Nanobody design against 2-iminobutanoate/2-iminopropanoate deaminase

The target was 2-iminobutanoate/2-iminopropanoate deaminase from Alphaproteobacteria.

Target sequence: MFGVRSLEEGQPMKIVKSPAVNVPISAAIETGDLVFLSGQIAFREGKIAGETVAEQTEVVIDALEGVLAELGLTLDNVVKTSVWLTDASLFGEFNGVYAERFKAPCPARSTVISGLALPGALVEIDAIASRTSQRG

Starting nanobody, numbered sequentially along the chain: EVQLVESGGGLVQAGGSLRLSCVASGIIIDNRLMAWYRQPPGNERDWVATIVRDLIFLADSVKGRFTVSRDNAKNTLYLQMNSLEPEDTATYYCWDRKQKIWGQGTLVTVSS

Structure prediction before any mutation:
């Protein structure tokens, strides 16, 4: 939920709406040079898409890329990611897909083990992008 | 038509070695994200290894024992399995991320 009144005074925001009706989140908020993307899980057509964390990571990164594209940006504009995995054993498999999608020089990253809000989700990723800077 | 065909499985004594092959047709494997999975009898399919460009990621259970490579001239992905243990008994599958396809699998049986 974004839209604090003090941000309007010389820091205009661009808002990418969530495609889901009646959810209290924006898909992304751009303020100044920075774009804050909501976390994505592999949710498609009412269910979790992908049996493996590799498959789910692909869906998640596709979703982030789609949101960035609405702002005229690409994954190369991402400067920071946060990654939540449901189990430590998923890390190598996740990381292989991540390495394919986020080429060097890679974004800064936090990766942690945590439960996720929806059953069946194995991975969640959010991102911060820069309008004016590209990593590669 | 894209196909992945695994071979090289068989019966081997614990401590032994095998090299599995995954021959691809309809795609050129160079730089692609490809992976090995295995399915032990009566269990779910487990991730074993991924190769993408020149990066290799291995499951903890196989680190130090298994390696992955590819031969672009033969369009073939390899899994070299050393120091095999009975727990490595499984059908091994090759997977290509971009095409989202699996091979038919090759059975590895490790006897104690």
């Amino acid at each position: 939920m974004f839209g604090v009144r003090s941000l309007e005074e010389g820091q205009p925001m661009k808002i990418v709406k969530s495609p889901a009706v009646n959810v209290p989140i924006s898909a992304a908020i751009e303020t100044g040079d920075l774009v804050f993307l909501s976390g994505q899980i592999a949710f498609r057509e009412g269910k979790i898409a992908g049996e493996t964390v590799a498959e789910q990571t692909e869906v998640v990164i596709d979703a982030l890329e789609g949101v960035l594209a609405e702002l005229g940006l690409t994954l190369d504009n991402v400067v920071k990611t946060s990654v939540w995995l449901t189990d430590a054993s998923l890390f190598g498999e996740f990381n292989g897909v991540y390495a394919e999608r986020f080429k060097a020089p890679c974004p800064a990253r936090s990766t942690v083990i945590s439960g996720l809000a929806l059953p069946g989700a194995l991975v969640e990723i959010d991102a911060i992008a820069s309008r004016t800077s590209q990593r590669g | 038509e894209v196909q992945l065909v695994e071979s090289g499985g068989g019966l081997v004594q614990a401590g032994g070695s095998l090299r599995l092959s995954c021959v691809a047709s309809g795609i050129i494997i160079d730089n692609r994200l490809m992976a090995w999975y295995r399915q032990p009898p009566g269990n779910e399919r487990d991730w074993v290894a991924t190769i993408v460009r020149d990066l290799i990621f291995l499951a903890d259970s196989v680190k130090g024992r298994f390696t992955v490579s590819r031969d672009n001239a033969k369009n073939t992905l390899y899994l070299q399995m050393n120091s095999l243990e009975p727990e490595d008994t499984a059908t091994y599958y090759c997977w290509d991320r971009k095409q989202k396809i699996w091979g038919q699998g090759t059975l590895v049986t490790v006897s104690s």

All structures and binding outcomes were computed from models of the complex, and none was measured.

Trial 1 made L55→M in the binder's CDR2, and predicted binding was about the same. Leucine had only grazed target A99, whereas methionine packed against it. The closer contact brought no clear benefit, so the starting sequence remained the working design.

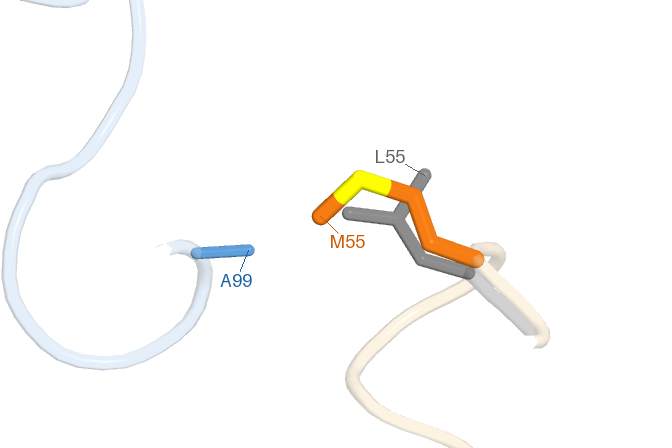
L55→M beside target A99, with the old side chain in gray, the new one in orange and the target in blue. These views use one predicted model apiece and draw its polar contacts as dashes; the text follows the consensus of the predictions, so the two can differ.

Trial 2, F57→Q in CDR2, underperformed in silico. The phenyl ring had lain against N95, G96 and A99 on a target helix, and with glutamine the complex could not be modelled confidently. Glycine leaves a helix surface open, and a flat ring probably covered that spot better than a flexible, polar amide. F57 was retained.

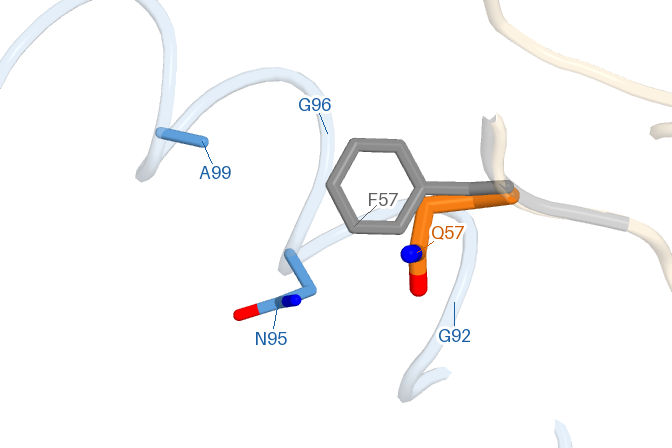
F57→Q with target G92, N95, G96 and A99.

Trial 3 combined R53→D + R97→N, in CDR2 and CDR3, and gave a poorer predicted binder. Binder R53 had hydrogen-bonded to the backbone of target A99, while binder R97 had formed salt bridges with target E58 and E100. The variant had no reliable pose. Removing two positive charges and adding a negative one may have suited this acidic surface badly, but the two effects could not be separated. The pair was dropped.

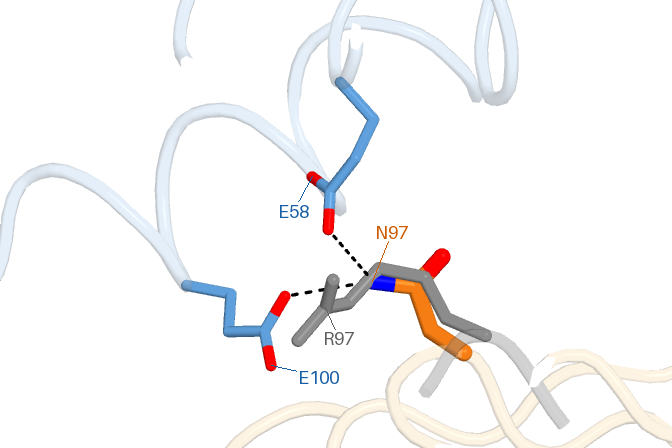
The R97→N replacement with target E58 and E100.

Trial 4 combined D54→E + R97→N, in CDR2 and CDR3, and gave a better predicted binder. Binder position 54 made no steady target contact with either side chain. At binder position 97, asparagine traded arginine's packing and salt bridges for a hydrogen bond to target E58, and binder W95 lost its contact with target A54. Arginine had, however, sat close to the positively charged target R101, so relief of that repulsion may have outweighed the losses. Neither replacement was tested alone, and both entered the working design. The result also suggested, without proving, that R53→D had been the liability in trial 3.

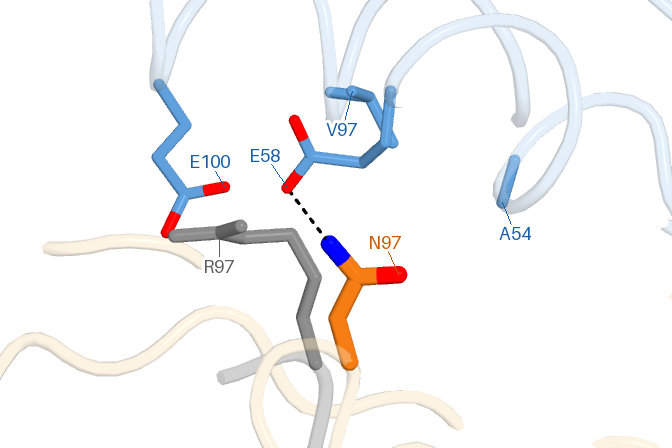
The R97→N replacement with target A54, E58, V97 and E100.

Trial 5 introduced L55→Y in CDR2 and outperformed the working design in silico. Tyrosine rested against target A99, which leucine had hardly reached. Elsewhere, binder V52 gained packing on target G96, binder F57 reached target G92, and binder K100 formed a salt bridge with target E58, while binder Y37 stopped packing on target E93. Methionine had also reached A99 without benefit, so the gain perhaps came from the broad, rigid ring or the accompanying shifts. Y55 was carried forward.

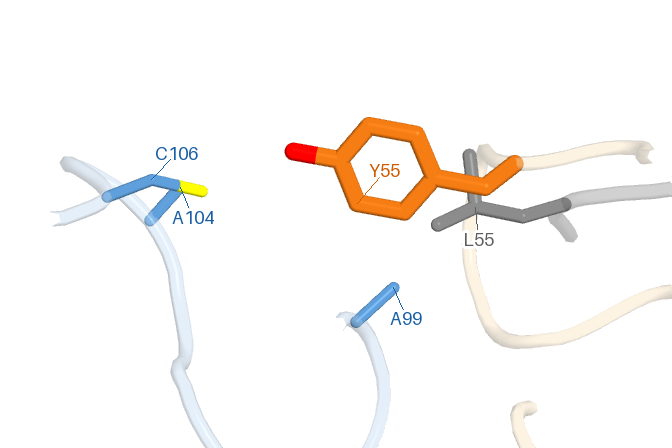
L55→Y with target A99, A104 and C106.

In trial 6, N97→K in CDR3 produced a better predicted binder. In the working design, asparagine had hydrogen-bonded to target E58 and E100. Lysine formed salt bridges with both and packed against target E58 and V97, without the close approach to target R101 seen with arginine. Its hydrocarbon stem and compact charged tip appeared well matched to a valine flanked by acids. Binder W95 also gained packing on target A54 and E55, and binder Y37 regained it on target E93, although the recently gained contacts of binder V52 and K100 disappeared. K97 joined the working design.

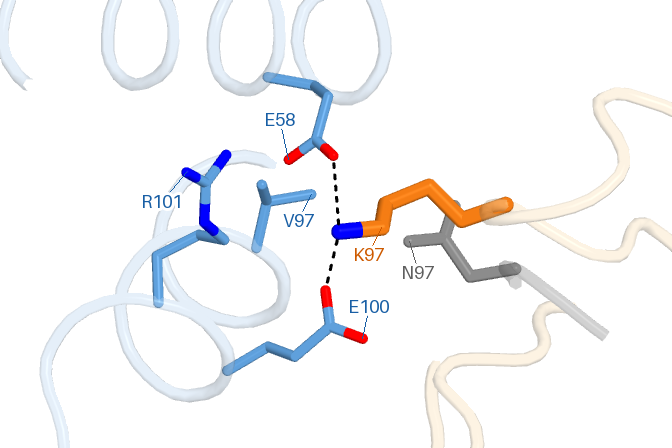
N97→K with target E58, V97, E100 and R101.

Trial 7 tested V52→N in CDR2, which underperformed by a wide margin in silico. Valine had packed against target E100, and the variant could not be placed on the target with confidence. Although glutamate is charged, its methylene groups offer a nonpolar surface, which valine probably matched better than the similarly sized but polar asparagine. V52 stayed.

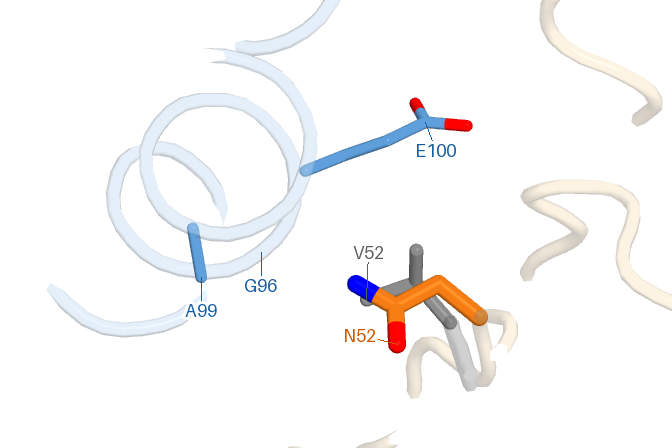
V52→N with target G96, A99 and E100.

Trial 8, L33→A in CDR1, yielded a much poorer predicted binder. Leucine had sat against target V97 and E100, and no dependable arrangement of the complex emerged with alanine. A lone methyl group was presumably too short to supply that packing, and the replacement was discarded.

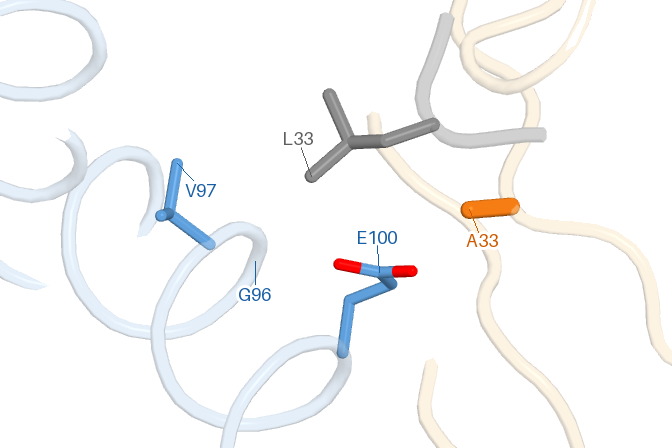
L33→A with target G96, V97 and E100.

Trial 9 made K97→R, restoring the starting residue, and the variant greatly underperformed the working design in silico. Arginine kept the salt bridges to target E58 and E100 but did not pack on target V97, and it again brought positive charge close to target R101. Binder W95 also lost contact with target E55. This single replacement showed that the two basic residues were not interchangeable here, probably because the larger guanidinium group could not reach the acids without meeting repulsion. Lysine was kept.

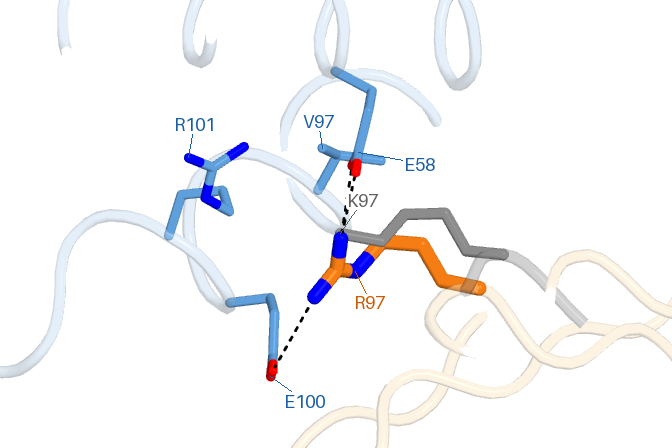
K97→R with target E58, V97, E100 and R101.

With K97→L, trial 10 gave a poorer predicted binder. Leucine preserved the packing on target E58 and V97 but could form no salt bridges. Binder L33 and V52 picked up contacts with target G96, and binder R53 paired with target E100, without making up the difference. Lysine's charge therefore seemed to contribute beyond its packing, and it stayed. Leucine nonetheless cost less than arginine, consistent with a poorly placed charge being worse than none.

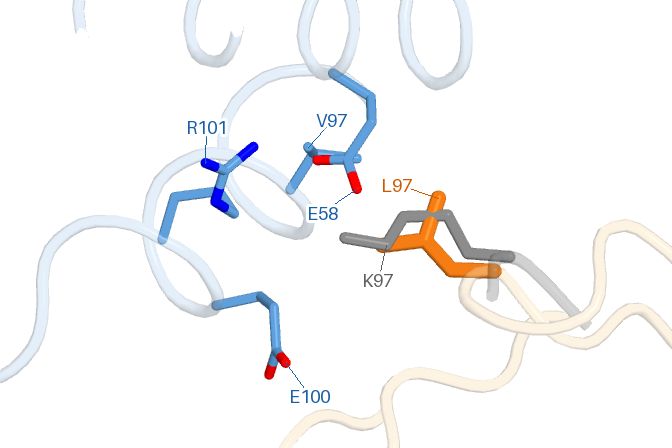
K97→L with target E58, V97, E100 and R101.

Trial 11 placed L33→K in CDR1 and underperformed heavily in silico. Where leucine had packed on target V97 and E100, lysine left the pose uncertain. Nearby acids evidently did not make every position suitable for a cation, and partly burying a charge against valine may have been too costly. The working design was unchanged.

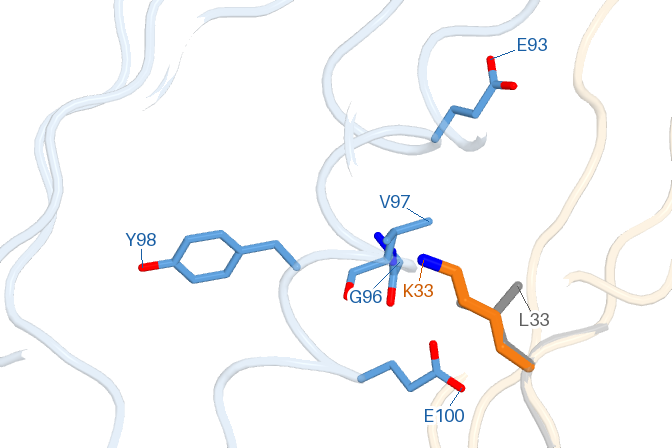
L33→K laid onto the earlier design's pose, with target E93, G96, V97, Y98 and E100.

In trial 12, F57→N in CDR2 made a far poorer predicted binder. No trustworthy pose was found once the ring covering target N95, G96 and A99 was gone. As with glutamine earlier, a polar amide seemed an inadequate substitute for a broad aromatic face, and F57 remained.

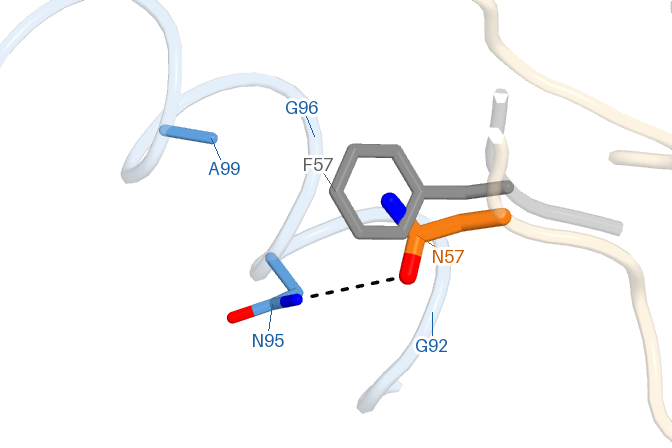
F57→N with target G92, N95, G96 and A99.

Trial 13 tested L33→F, which underperformed in silico. Phenylalanine kept leucine's contacts with target V97 and E100 and added target G96, while binder K97 gained packing on target E100. However, binder Y37 lost both its hydrogen bond and its packing with target E93, and binder W95 came away from target A54. The bulkier ring may have shifted the binder enough to disturb these other contacts. Leucine, now favored over smaller, charged and larger alternatives, was retained.

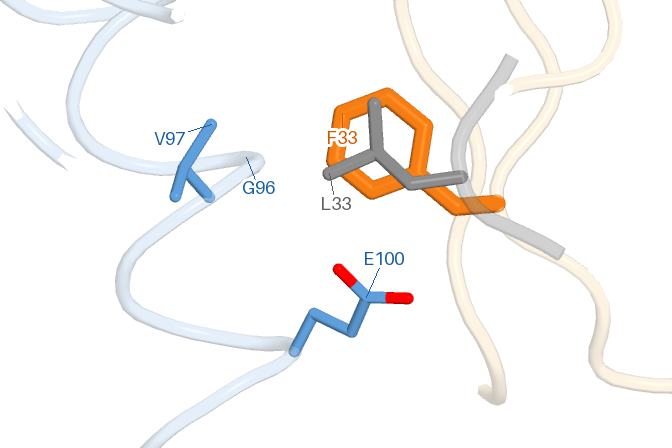
L33→F with target G96, V97 and E100.

Trial 14 applied F57→Q to the current working design, and the result was a poorer predicted binder. Unlike in trial 2, a pose was obtained, with glutamine touching target G92 in place of the ring's contacts with target N95, G96 and A99. Binder Y55 gained a hydrogen bond to target N95 and packing on target G96. The tyrosine appeared to cover part of the vacated surface without fully standing in for F57, which was kept.

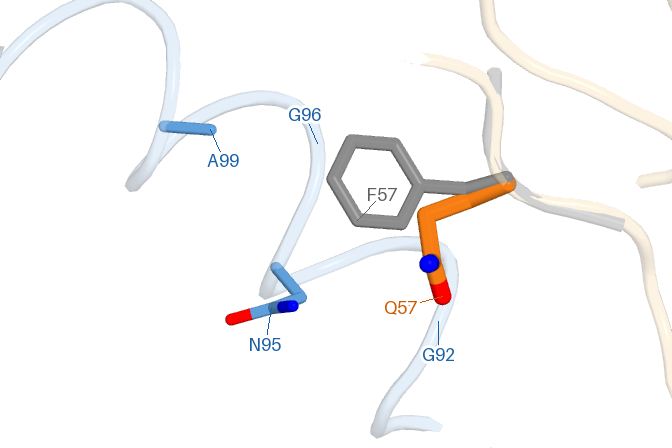
F57→Q with target G92, N95, G96 and A99.

Trial 15 paired W95→N + K97→W in CDR3 and underperformed severely in silico. Binder W95 had packed on target A54 and E55, whereas asparagine made no lasting contact. The new tryptophan at binder position 97 spread across target A54, E55, E58 and V97 but lacked lysine's salt bridges. Binder R53 and K100 formed salt bridges with target E100 and E58, respectively, and binder Y37 lost packing on target E93. One large ring apparently could not do the work of both original residues, though the loss could not be assigned to either replacement alone. Neither was adopted.

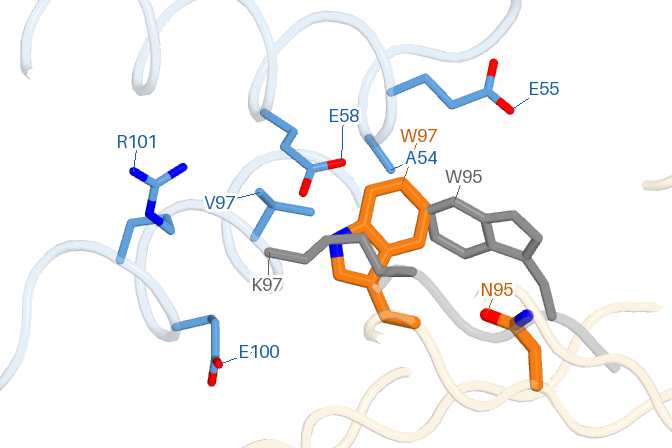
W95→N + K97→W with target A54, E55, E58, V97, E100 and R101.

Trial 16, T50→D in CDR2, gave a much poorer predicted binder. Threonine had only brushed target G96, and the aspartate variant had no well-defined pose, so the contacts did not explain the size of the loss. One possibility was that a carboxylate was poorly tolerated in a partly buried spot facing an acidic helix. T50 was retained.

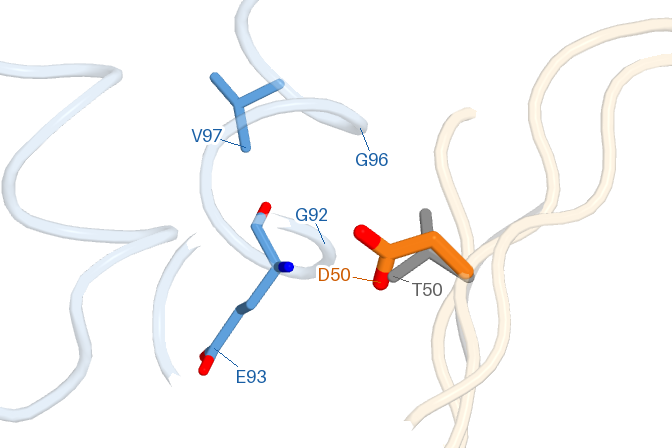
T50→D laid onto the earlier design's pose, with target G92, E93, G96 and V97.

The best design overall was the one reached in trial 6, carrying D54→E + L55→Y + R97→K relative to the start. It was a far better predicted binder than the starting nanobody, and its interface was modelled with confidence.

Final sequence: EVQLVESGGGLVQAGGSLRLSCVASGIIIDNRLMAWYRQPPGNERDWVATIVREYIFLADSVKGRFTVSRDNAKNTLYLQMNSLEPEDTATYYCWDKKQKIWGQGTLVTVSS

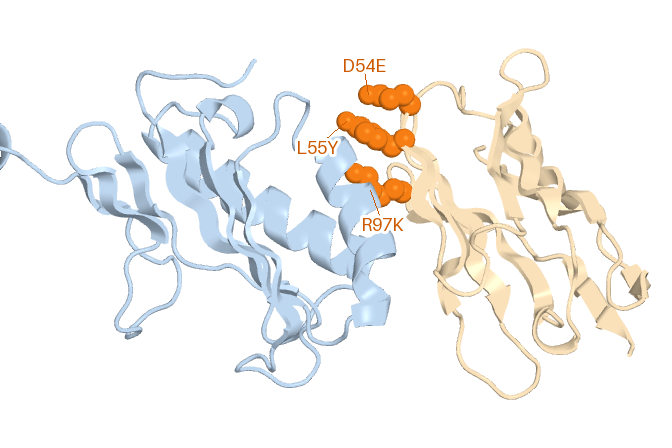
The whole final complex, with the target in pale blue, the binder in pale orange and the side chains that differ from the start as orange spheres.

Overall, the predictions favored nonpolar and aromatic cover along the target helix from G92 to E100. On the binder, this meant a medium-sized leucine at 33 against target V97 and E100, valine at 52 against target E100, phenylalanine at 57 over target N95, G96 and A99, and tyrosine at 55 on target A99. They also favored a precisely placed positive charge, with lysine at binder position 97 bridging target E58 and E100 while packing on target V97.

The rest of the modelled interface came from binder framework residues Y37, on target T52 and E93, and W47, on target G92 and E93, together with binder W95 on target A54 and E55 and binder R53 hydrogen-bonding to the backbone of target A99 and E100. None of these was varied alone, so their side-chain needs could only be inferred from their contacts. Binder E54 had no demonstrated role of its own.

The predictions disfavored polar amides at binder positions 52 and 57, a small, charged or bulky residue at 33, and aspartate at 50 and possibly 53. At binder position 97, they disfavored both giving up the charge and supplying it as arginine, which lay close to target R101.